Swapping residues in a nanobody against pyrin

The target was pyrin, from Boreoeutheria, possibly a single domain of it: MAKTPSDHLLSTLEELVPYDFEKFKFKLQNTSVQKEHSRIPRSQIQRARPVKMATLLVTYYGEEYAVQLTLQVLRAINQRLLAEELHRAAIQGHWRHLAQG

The starting nanobody, numbered sequentially like the target, was: QVQLQESGGGLVQAGGSLRLSCAASGQGVSLYNIGWFRQAPGKEREFVALILSSNGSTYYADSVQGRFTISRDNAETTVYLQMNSLKPEDTAVYYCAANKSAYPGSRGNTVYWGQGTQVTVSS

Here is the predicted structure of the unmutated complex.
Amino acid sequence: MAKTPSDHLLSTLEELVPYDFEKFKFKLQNTSVQKEHSRIPRSQIQRARPVKMATLLVTYYGEEYAVQLTLQVLRAINQRLLAEELHRAAIQGHWRHLAQG
Amino acid sequence: QVQLQESGGGLVQAGGSLRLSCAASGQGVSLYNIGWFRQAPGKEREFVALILSSNGSTYYADSVQGRFTISRDNAETTVYLQMNSLKPEDTAVYYCAANKSAYPGSRGNTVYWGQGTQVTVSS
């Protein structure tokens, strides 16, 4: 099976050292989300490790917006190389998936 | 509705070049991302290259990086694939495809496909 957006998100979040993962969670809590989405509760964000965080992002925001929001937060915490890697992987994964359809 | 027509395929010796064209027409066609795919006999269709409508960013499969260049003529809604340093393993039917989504979603958007153009690279 092709990697899912959840798989790409997990890979990306696992690359963050613990300090930077805490910065990610802090910034996520303080980032505006589109009005059609419910925010992930603060308590769930605070308790989440990378696997749970990837699940929460997709559950609350859907695959497409979860990736966009994650890119926004990564850039805001100065993780630009990691954001570029996620961006490339998500786009290529999507278009590779279209090849199979 | 989007319609795509590929052209420019043919027979070329290894090391040679070809330029494929994808003529796109229909409602809102300038808003679509355009990608190239290829399918060799007995193999699954694979991604080759993509150009985004939003900012013109380009993406390539590892197997063609540095050899192929995708570009877009915004005035005529035509996308080109310049293929240099061709290898026998590049032999395939090449398809262009259009899709509004750059990123994956839980629902697929409609993907429009061309009919394909044959590229044969002789050794």

All structures and binding outcomes here are computed predictions, not measurements.

Round 1 tried G105L in the binder's CDR3, where the glycine grazed the target's Glu63 and Glu64. Our model estimated that binding hardly changed, and the swap was not kept. The leucine reached the target's His94, His97 and Leu98, but neighboring binder residues lost contacts, which may have cancelled the gain.

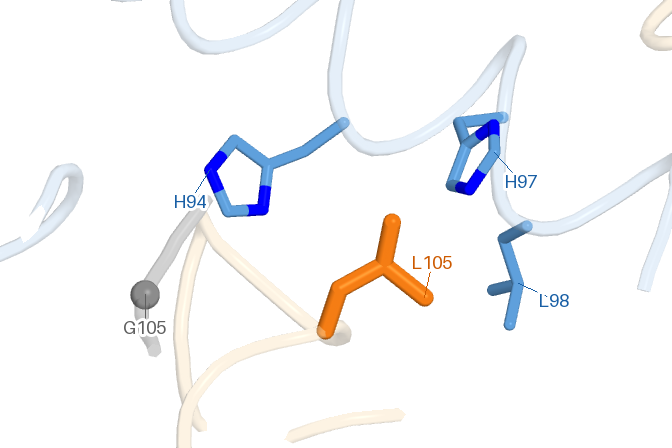
G105L near the target's His94, His97 and Leu98, with the old binder overlaid on the new pose, the old side chain gray, the new one orange and target residues blue. Here and below, any dashes link polar atoms that lie close in one sampled model; the discussion ignores those that don't recur across predictions.

Round 2 tried N33W in CDR1, where the asparagine lay against the target's Trp95. The predicted change in binding was a large decrease, and the swap was dropped. No reliable complex emerged, perhaps because a second bulky ring could not fit beside Trp95.

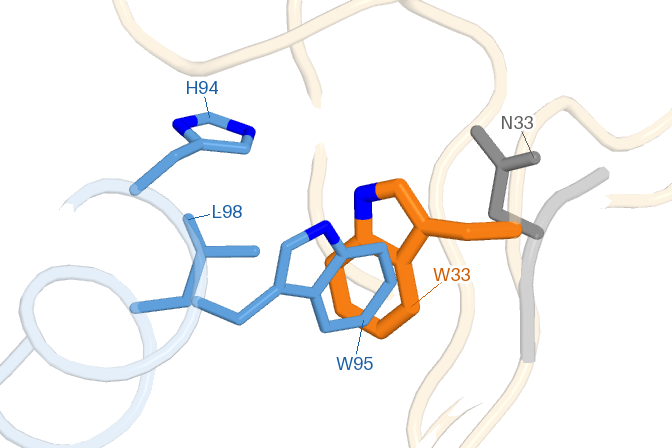
N33W overlaid on the earlier pose, near the target's His94, Trp95 and Leu98.

Round 3 tried N99Q in CDR3. The asparagine hydrogen-bonded to the target's His94 and touched Trp95 and Leu98. Predicted binding improved, making this the best design so far. Glutamine kept the hydrogen bond and the Trp95 contact but left Leu98, and the binder's Ser101 lost its backbone bond to His94. The longer amide may have fitted more comfortably, though the contacts do not explain the gain.

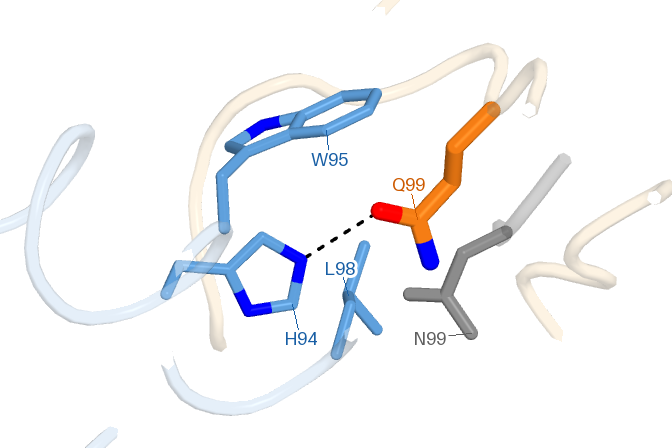
N99Q with the target's His94, Trp95 and Leu98.

Round 4 tried S101E/Y103L/R107Q in CDR3. Ser101 grazed the target's His94, Tyr103 spanned its Val67, Gln68, Leu71, His87 and Ala90, and Arg107 had no lasting contact. With these swaps the target was expected to be held more tightly, and all were carried forward. Leucine covered only Ala90 and Ile91, while Glu101 and Gln107 found no stable partner, so the source of the gain was unclear.

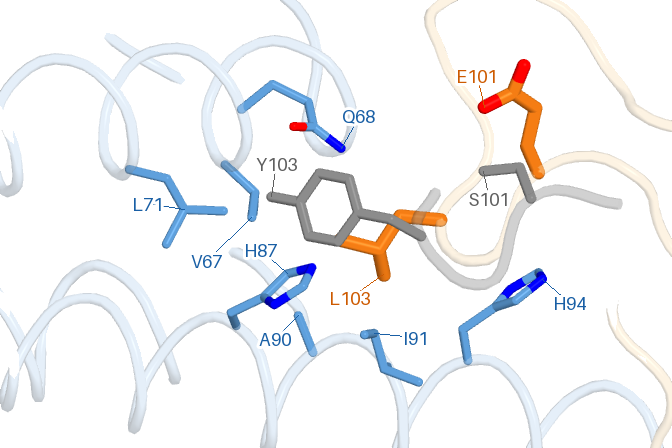
Y103L and S101E near the target's Val67, His87, Ala90, Ile91 and His94.

Round 5 tried V111W in CDR3, where the valine rested against the target's Leu98. Modelled binding was greatly diminished, so valine stayed. The variant could not be placed with confidence, suggesting that this hydrophobic contact had little room for a large ring.

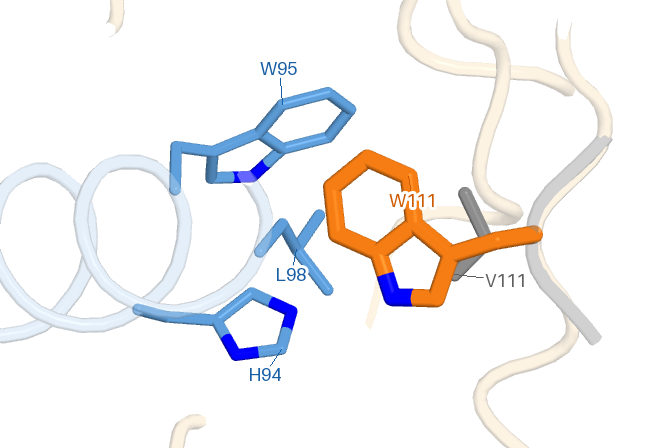
V111W overlaid on the earlier pose, near the target's His94, Trp95 and Leu98.

Round 6 tried I34F/L103Y/P104S. In CDR1, Ile34 brushed the target's Trp95; in CDR3, Leu103 touched its Ala90 and Ile91, and Pro104 its Glu64 and His94. This variant was predicted to outbind the best design so far and replaced it. The restored tyrosine spread across the target's Glu64, Val67, Gln68, Leu71, His87, Ala90 and Ile91, while Phe34 and Ser104 made only glancing contact. The binder's Glu101 gained a hydrogen bond to His87, and its Tyr60 a backbone bond to Arg96. Broader coverage plausibly helped, but no swap was tested alone.

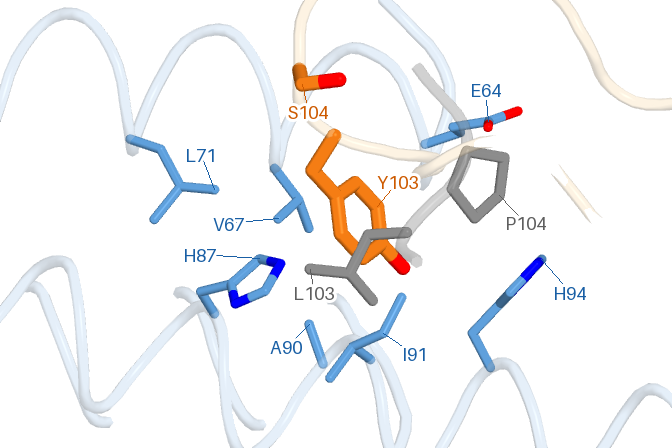
L103Y and P104S near the target's Glu64, Val67, Leu71, His87 and Ile91, with the old binder overlaid on the new pose.

Round 7 tried Y103R/G105Y. Tyr103 covered that broad patch, and the backbone of Gly105 hydrogen-bonded to the target's Gln68. Our model estimated that the pair sharply weakened binding, and it was discarded. Tyr105 touched Glu64 and bonded to Gln68, but Arg103 found no lasting partner, and the hydrogen bonds from the binder's Tyr60 and Glu101 disappeared. A flexible, charged side chain probably suited this partly hydrophobic patch poorly.

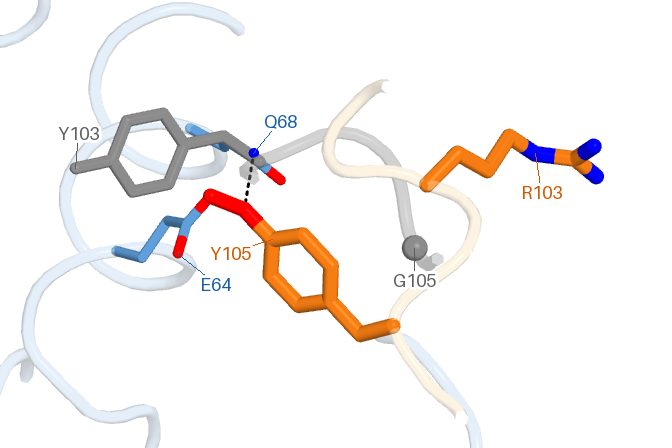
Y103R and G105Y near the target's Glu64 and Gln68, with the old binder overlaid on the new pose.

Round 8 tried A97M/Y103N in CDR3. Ala97 lightly touched the target's Trp95, and Tyr103 still covered its patch. Predicted binding fell steeply, and neither swap was kept. No dependable pose was found. Methionine may have crowded Trp95, or the small, polar asparagine may have left the patch uncovered.

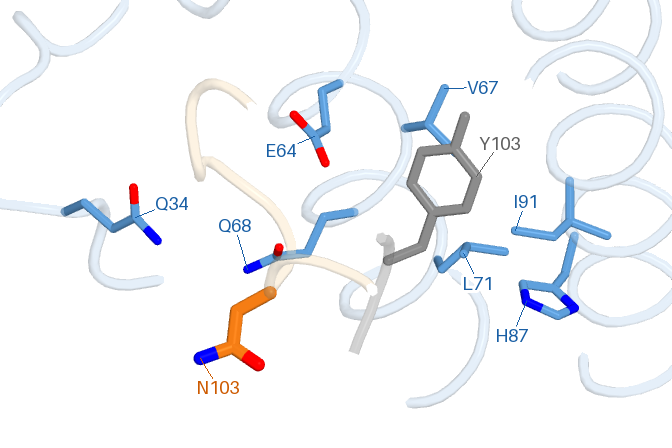
Y103N overlaid on the earlier pose, near the target's Glu64, Val67, Leu71, His87 and Ile91.

Round 9 tried Y59W/E101L/Q107Y. Tyr59 in CDR2 lay against the target's Arg88 and Gln92, while Glu101 hydrogen-bonded to its His87 and Gln107 to its Gln34. Computed binding worsened greatly, and the set was rejected. Trp59 kept the same partners and Tyr107 reached Glu64 and His94, but Leu101 only grazed His94, and the binder's Tyr103 slipped off Glu64 and Val67. Losing the polar links and disturbing Tyr103 may have outweighed the new contacts.

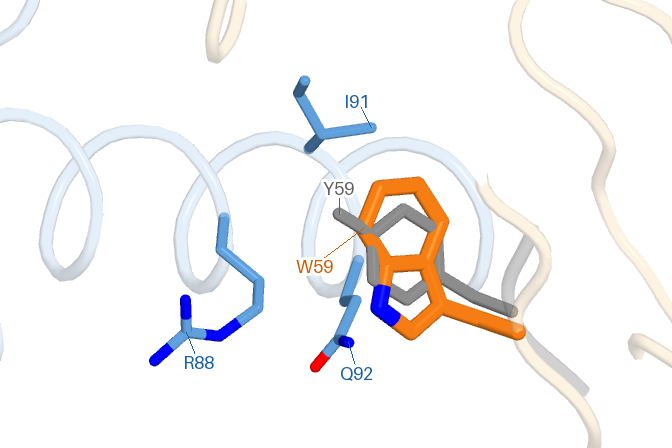
Y59W with the target's Arg88, Ile91 and Gln92.

Round 10 tried L50I/L52G/Q99K. In CDR2, Leu50 touched the target's Trp95 and Leu52 skimmed its His87 and Ile91; Gln99 met its His94 and Trp95. The target was expected to be held far more weakly, so the swaps were dropped. Ile50 added Ile91, and Lys99 kept the His94 hydrogen bond and added Leu98. However, Gly52 made no lasting contact, and the backbone bonds from the binder's Tyr60 and Gly105 were lost. A partly buried charge or a looser CDR2 could have been responsible.

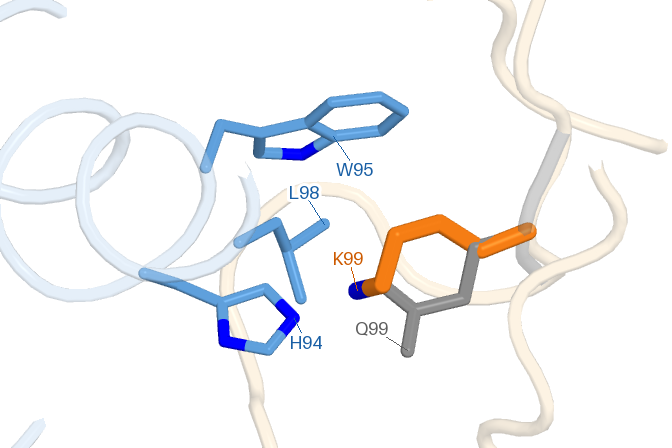
Q99K near the target's His94, Trp95 and Leu98, with the old binder overlaid on the new pose.

Round 11 tried L50I/Y59H/Y103F. Leu50 touched the target's Trp95, Tyr59 its Arg88 and Gln92, and Tyr103 the broad patch. Modelled binding was much diminished, and the set was not adopted. Ile50 stayed on Trp95, but His59 retained only Arg88, and Phe103 only Gln68 and His87. The tyrosine's hydroxyl may have helped seat its ring, although the accompanying swaps left that uncertain.

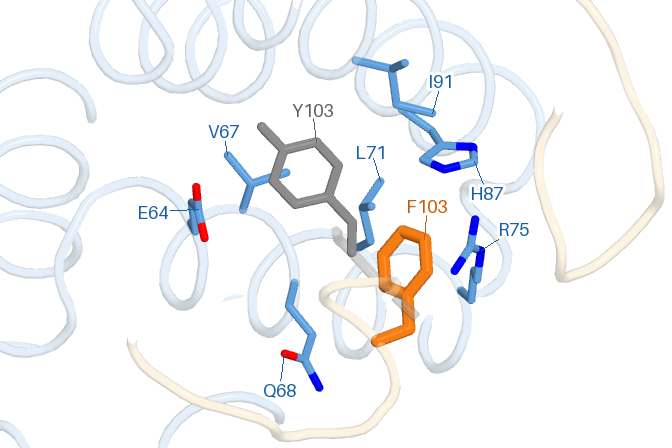
Y103F near the target's Glu64, Val67, Gln68, His87 and Ile91.

Round 12 tried S57R in CDR2, where the serine had no regular target partner. The variant was predicted to roughly match the best design so far and was not kept. Arginine formed a salt bridge with the target's Glu84. Such pairs at an interface's edge often yield little, since both charges are already well solvated by water.

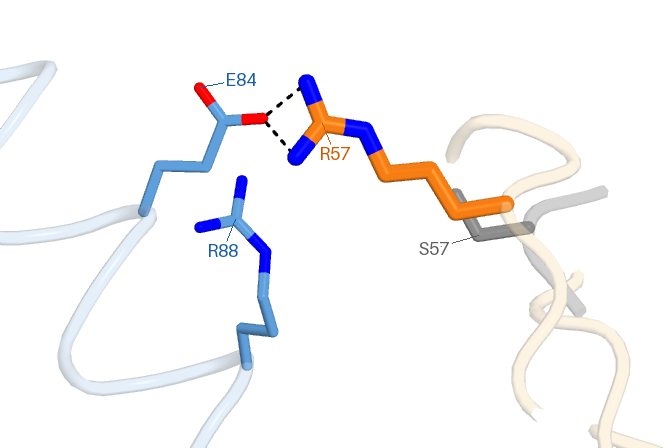
S57R with the target's Glu84 and Arg88.

Round 13 tried A102Y/G105S in CDR3. Ala102 touched the target's His94, and Gly105 made its backbone bond to Gln68. Our model estimated that the pair boosted binding, and it became the best design so far. Tyr102 lay against both Glu64 and His94, while Ser105 only brushed Gln68 and the binder's Tyr103 left Leu71. The added aromatic surface seemed the likelier contributor.

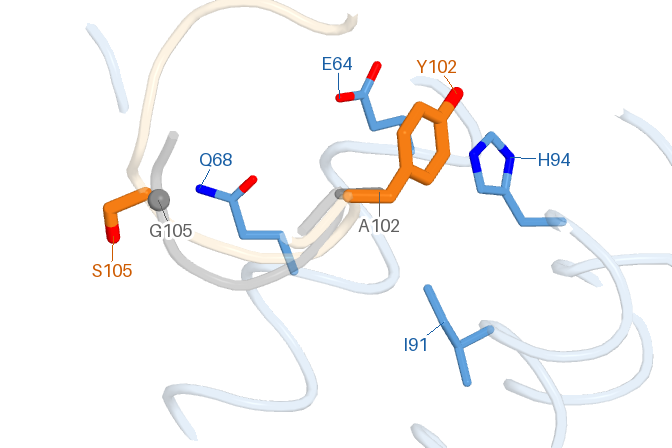
A102Y and G105S with the target's Glu64, Gln68, Ile91 and His94.

Round 14 tried the reversal S105G, at the serine that brushed the target's Gln68. Predicted binding was essentially unchanged, so serine stayed. Glycine regained the backbone bond to Gln68 without evident benefit, pointing to Tyr102 as the source of the previous round's gain.

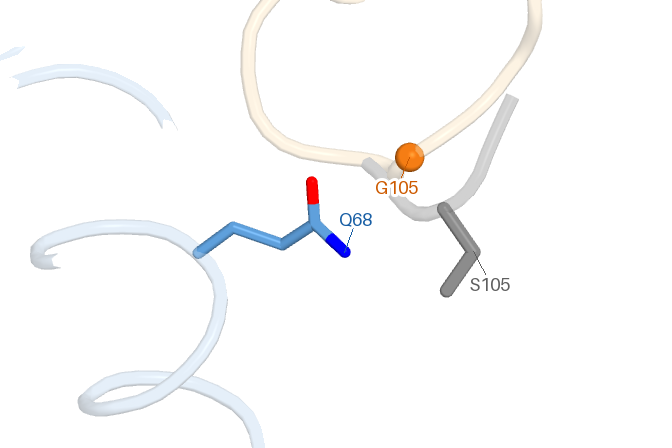
S105G with the target's Gln68.

Round 15 tried A98W/V111I in CDR3. Ala98 grazed the target's Trp95, and Val111 touched its Leu98. Computed binding worsened severely, and both swaps were discarded. No credible complex was obtained. Tryptophan, much the larger change, may have disrupted the base of the loop, but the isoleucine's part was unknown.

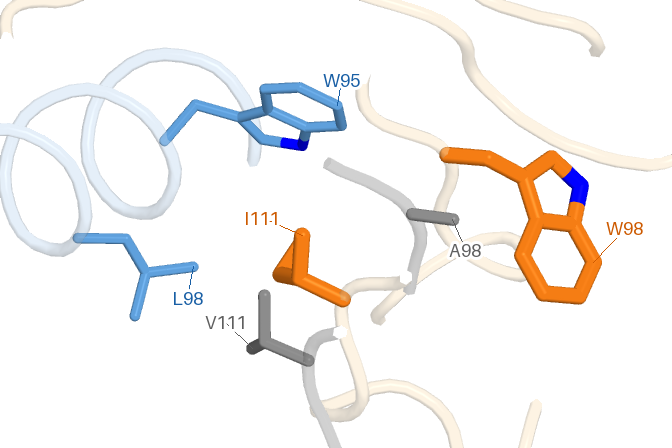
V111I and A98W overlaid on the earlier pose, near the target's Trp95 and Leu98.

Round 16 tried S104T in CDR3, where the serine now made a backbone hydrogen bond to the target's Gln68. The target was expected to be held more weakly, so serine was retained. Threonine lost that bond and only skimmed the target's Arg75. Its extra methyl group may have shifted the loop.

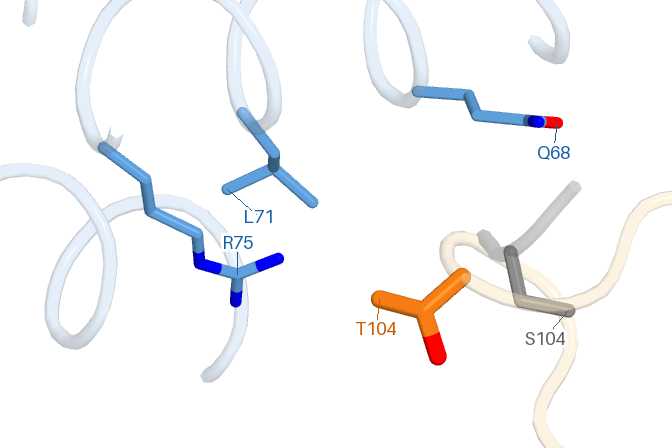
S104T with the target's Gln68, Leu71 and Arg75.

Round 17 tried Y102P/Y103L/S104P. Tyr102 touched the target's Glu64 and His94, Tyr103 its Glu64, Val67, His87, Ala90 and Ile91, and Ser104 bonded to its Gln68. Modelled binding was strongly diminished, and the set was rejected. Pro102 met Ile91 and made a backbone bond to Trp95, Leu103 covered only Ala90 and Ile91, and Pro104 moved to Glu64 and His94. The binder's Asn109 lost its hydrogen bond to Glu64. Leu103 and Pro104 had been tolerated earlier, so the loss probably reflected giving up both rings and later gains together.

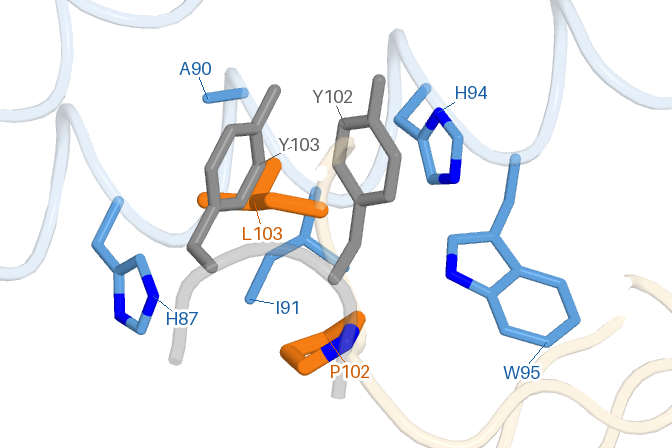
Y103L and Y102P near the target's His87, Ala90, Ile91, His94 and Trp95, with the old binder overlaid on the new pose.

The best design overall came from round 13 and carried I34F/N99Q/S101E/A102Y/P104S/G105S/R107Q. It had a confidently modelled interface and was predicted to bind far better than the start: QVQLQESGGGLVQAGGSLRLSCAASGQGVSLYNFGWFRQAPGKEREFVALILSSNGSTYYADSVQGRFTISRDNAETTVYLQMNSLKPEDTAVYYCAAQKEYYSSSQGNTVYWGQGTQVTVSS

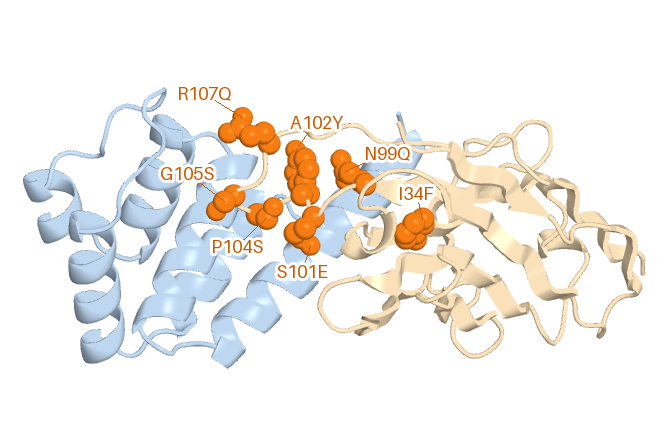
The final complex, with the target pale blue, the binder pale orange and side chains differing from the start as orange spheres.

The predictions favor a binder that surrounds the target's helical Trp95 and Leu98 with Asn33, Leu50, Val111 and the framework rings Phe37 and Phe47, while Tyr59 covers the target's Arg88 and Gln92. In CDR3 they favor Tyr102 against the target's Glu64 and His94, and Tyr103 across the patch around Val67, His87 and Ile91, although leucine served there in one context. The favored polar links run from the binder's Gln99 to His94, Glu101 to His87 and Asn109 to Glu64, with backbone bonds from Ser104 to Gln68 and Tyr60 to Arg96.

The predictions argue against tryptophan at binder positions 33 and 111 and threonine at 104. Less certainly, since these came in combinations, they disfavor bulk at 97 and 98, lysine at 99, and arginine, asparagine or phenylalanine at 103. Extra contacts from positions 57 and 105 brought no predicted benefit by themselves.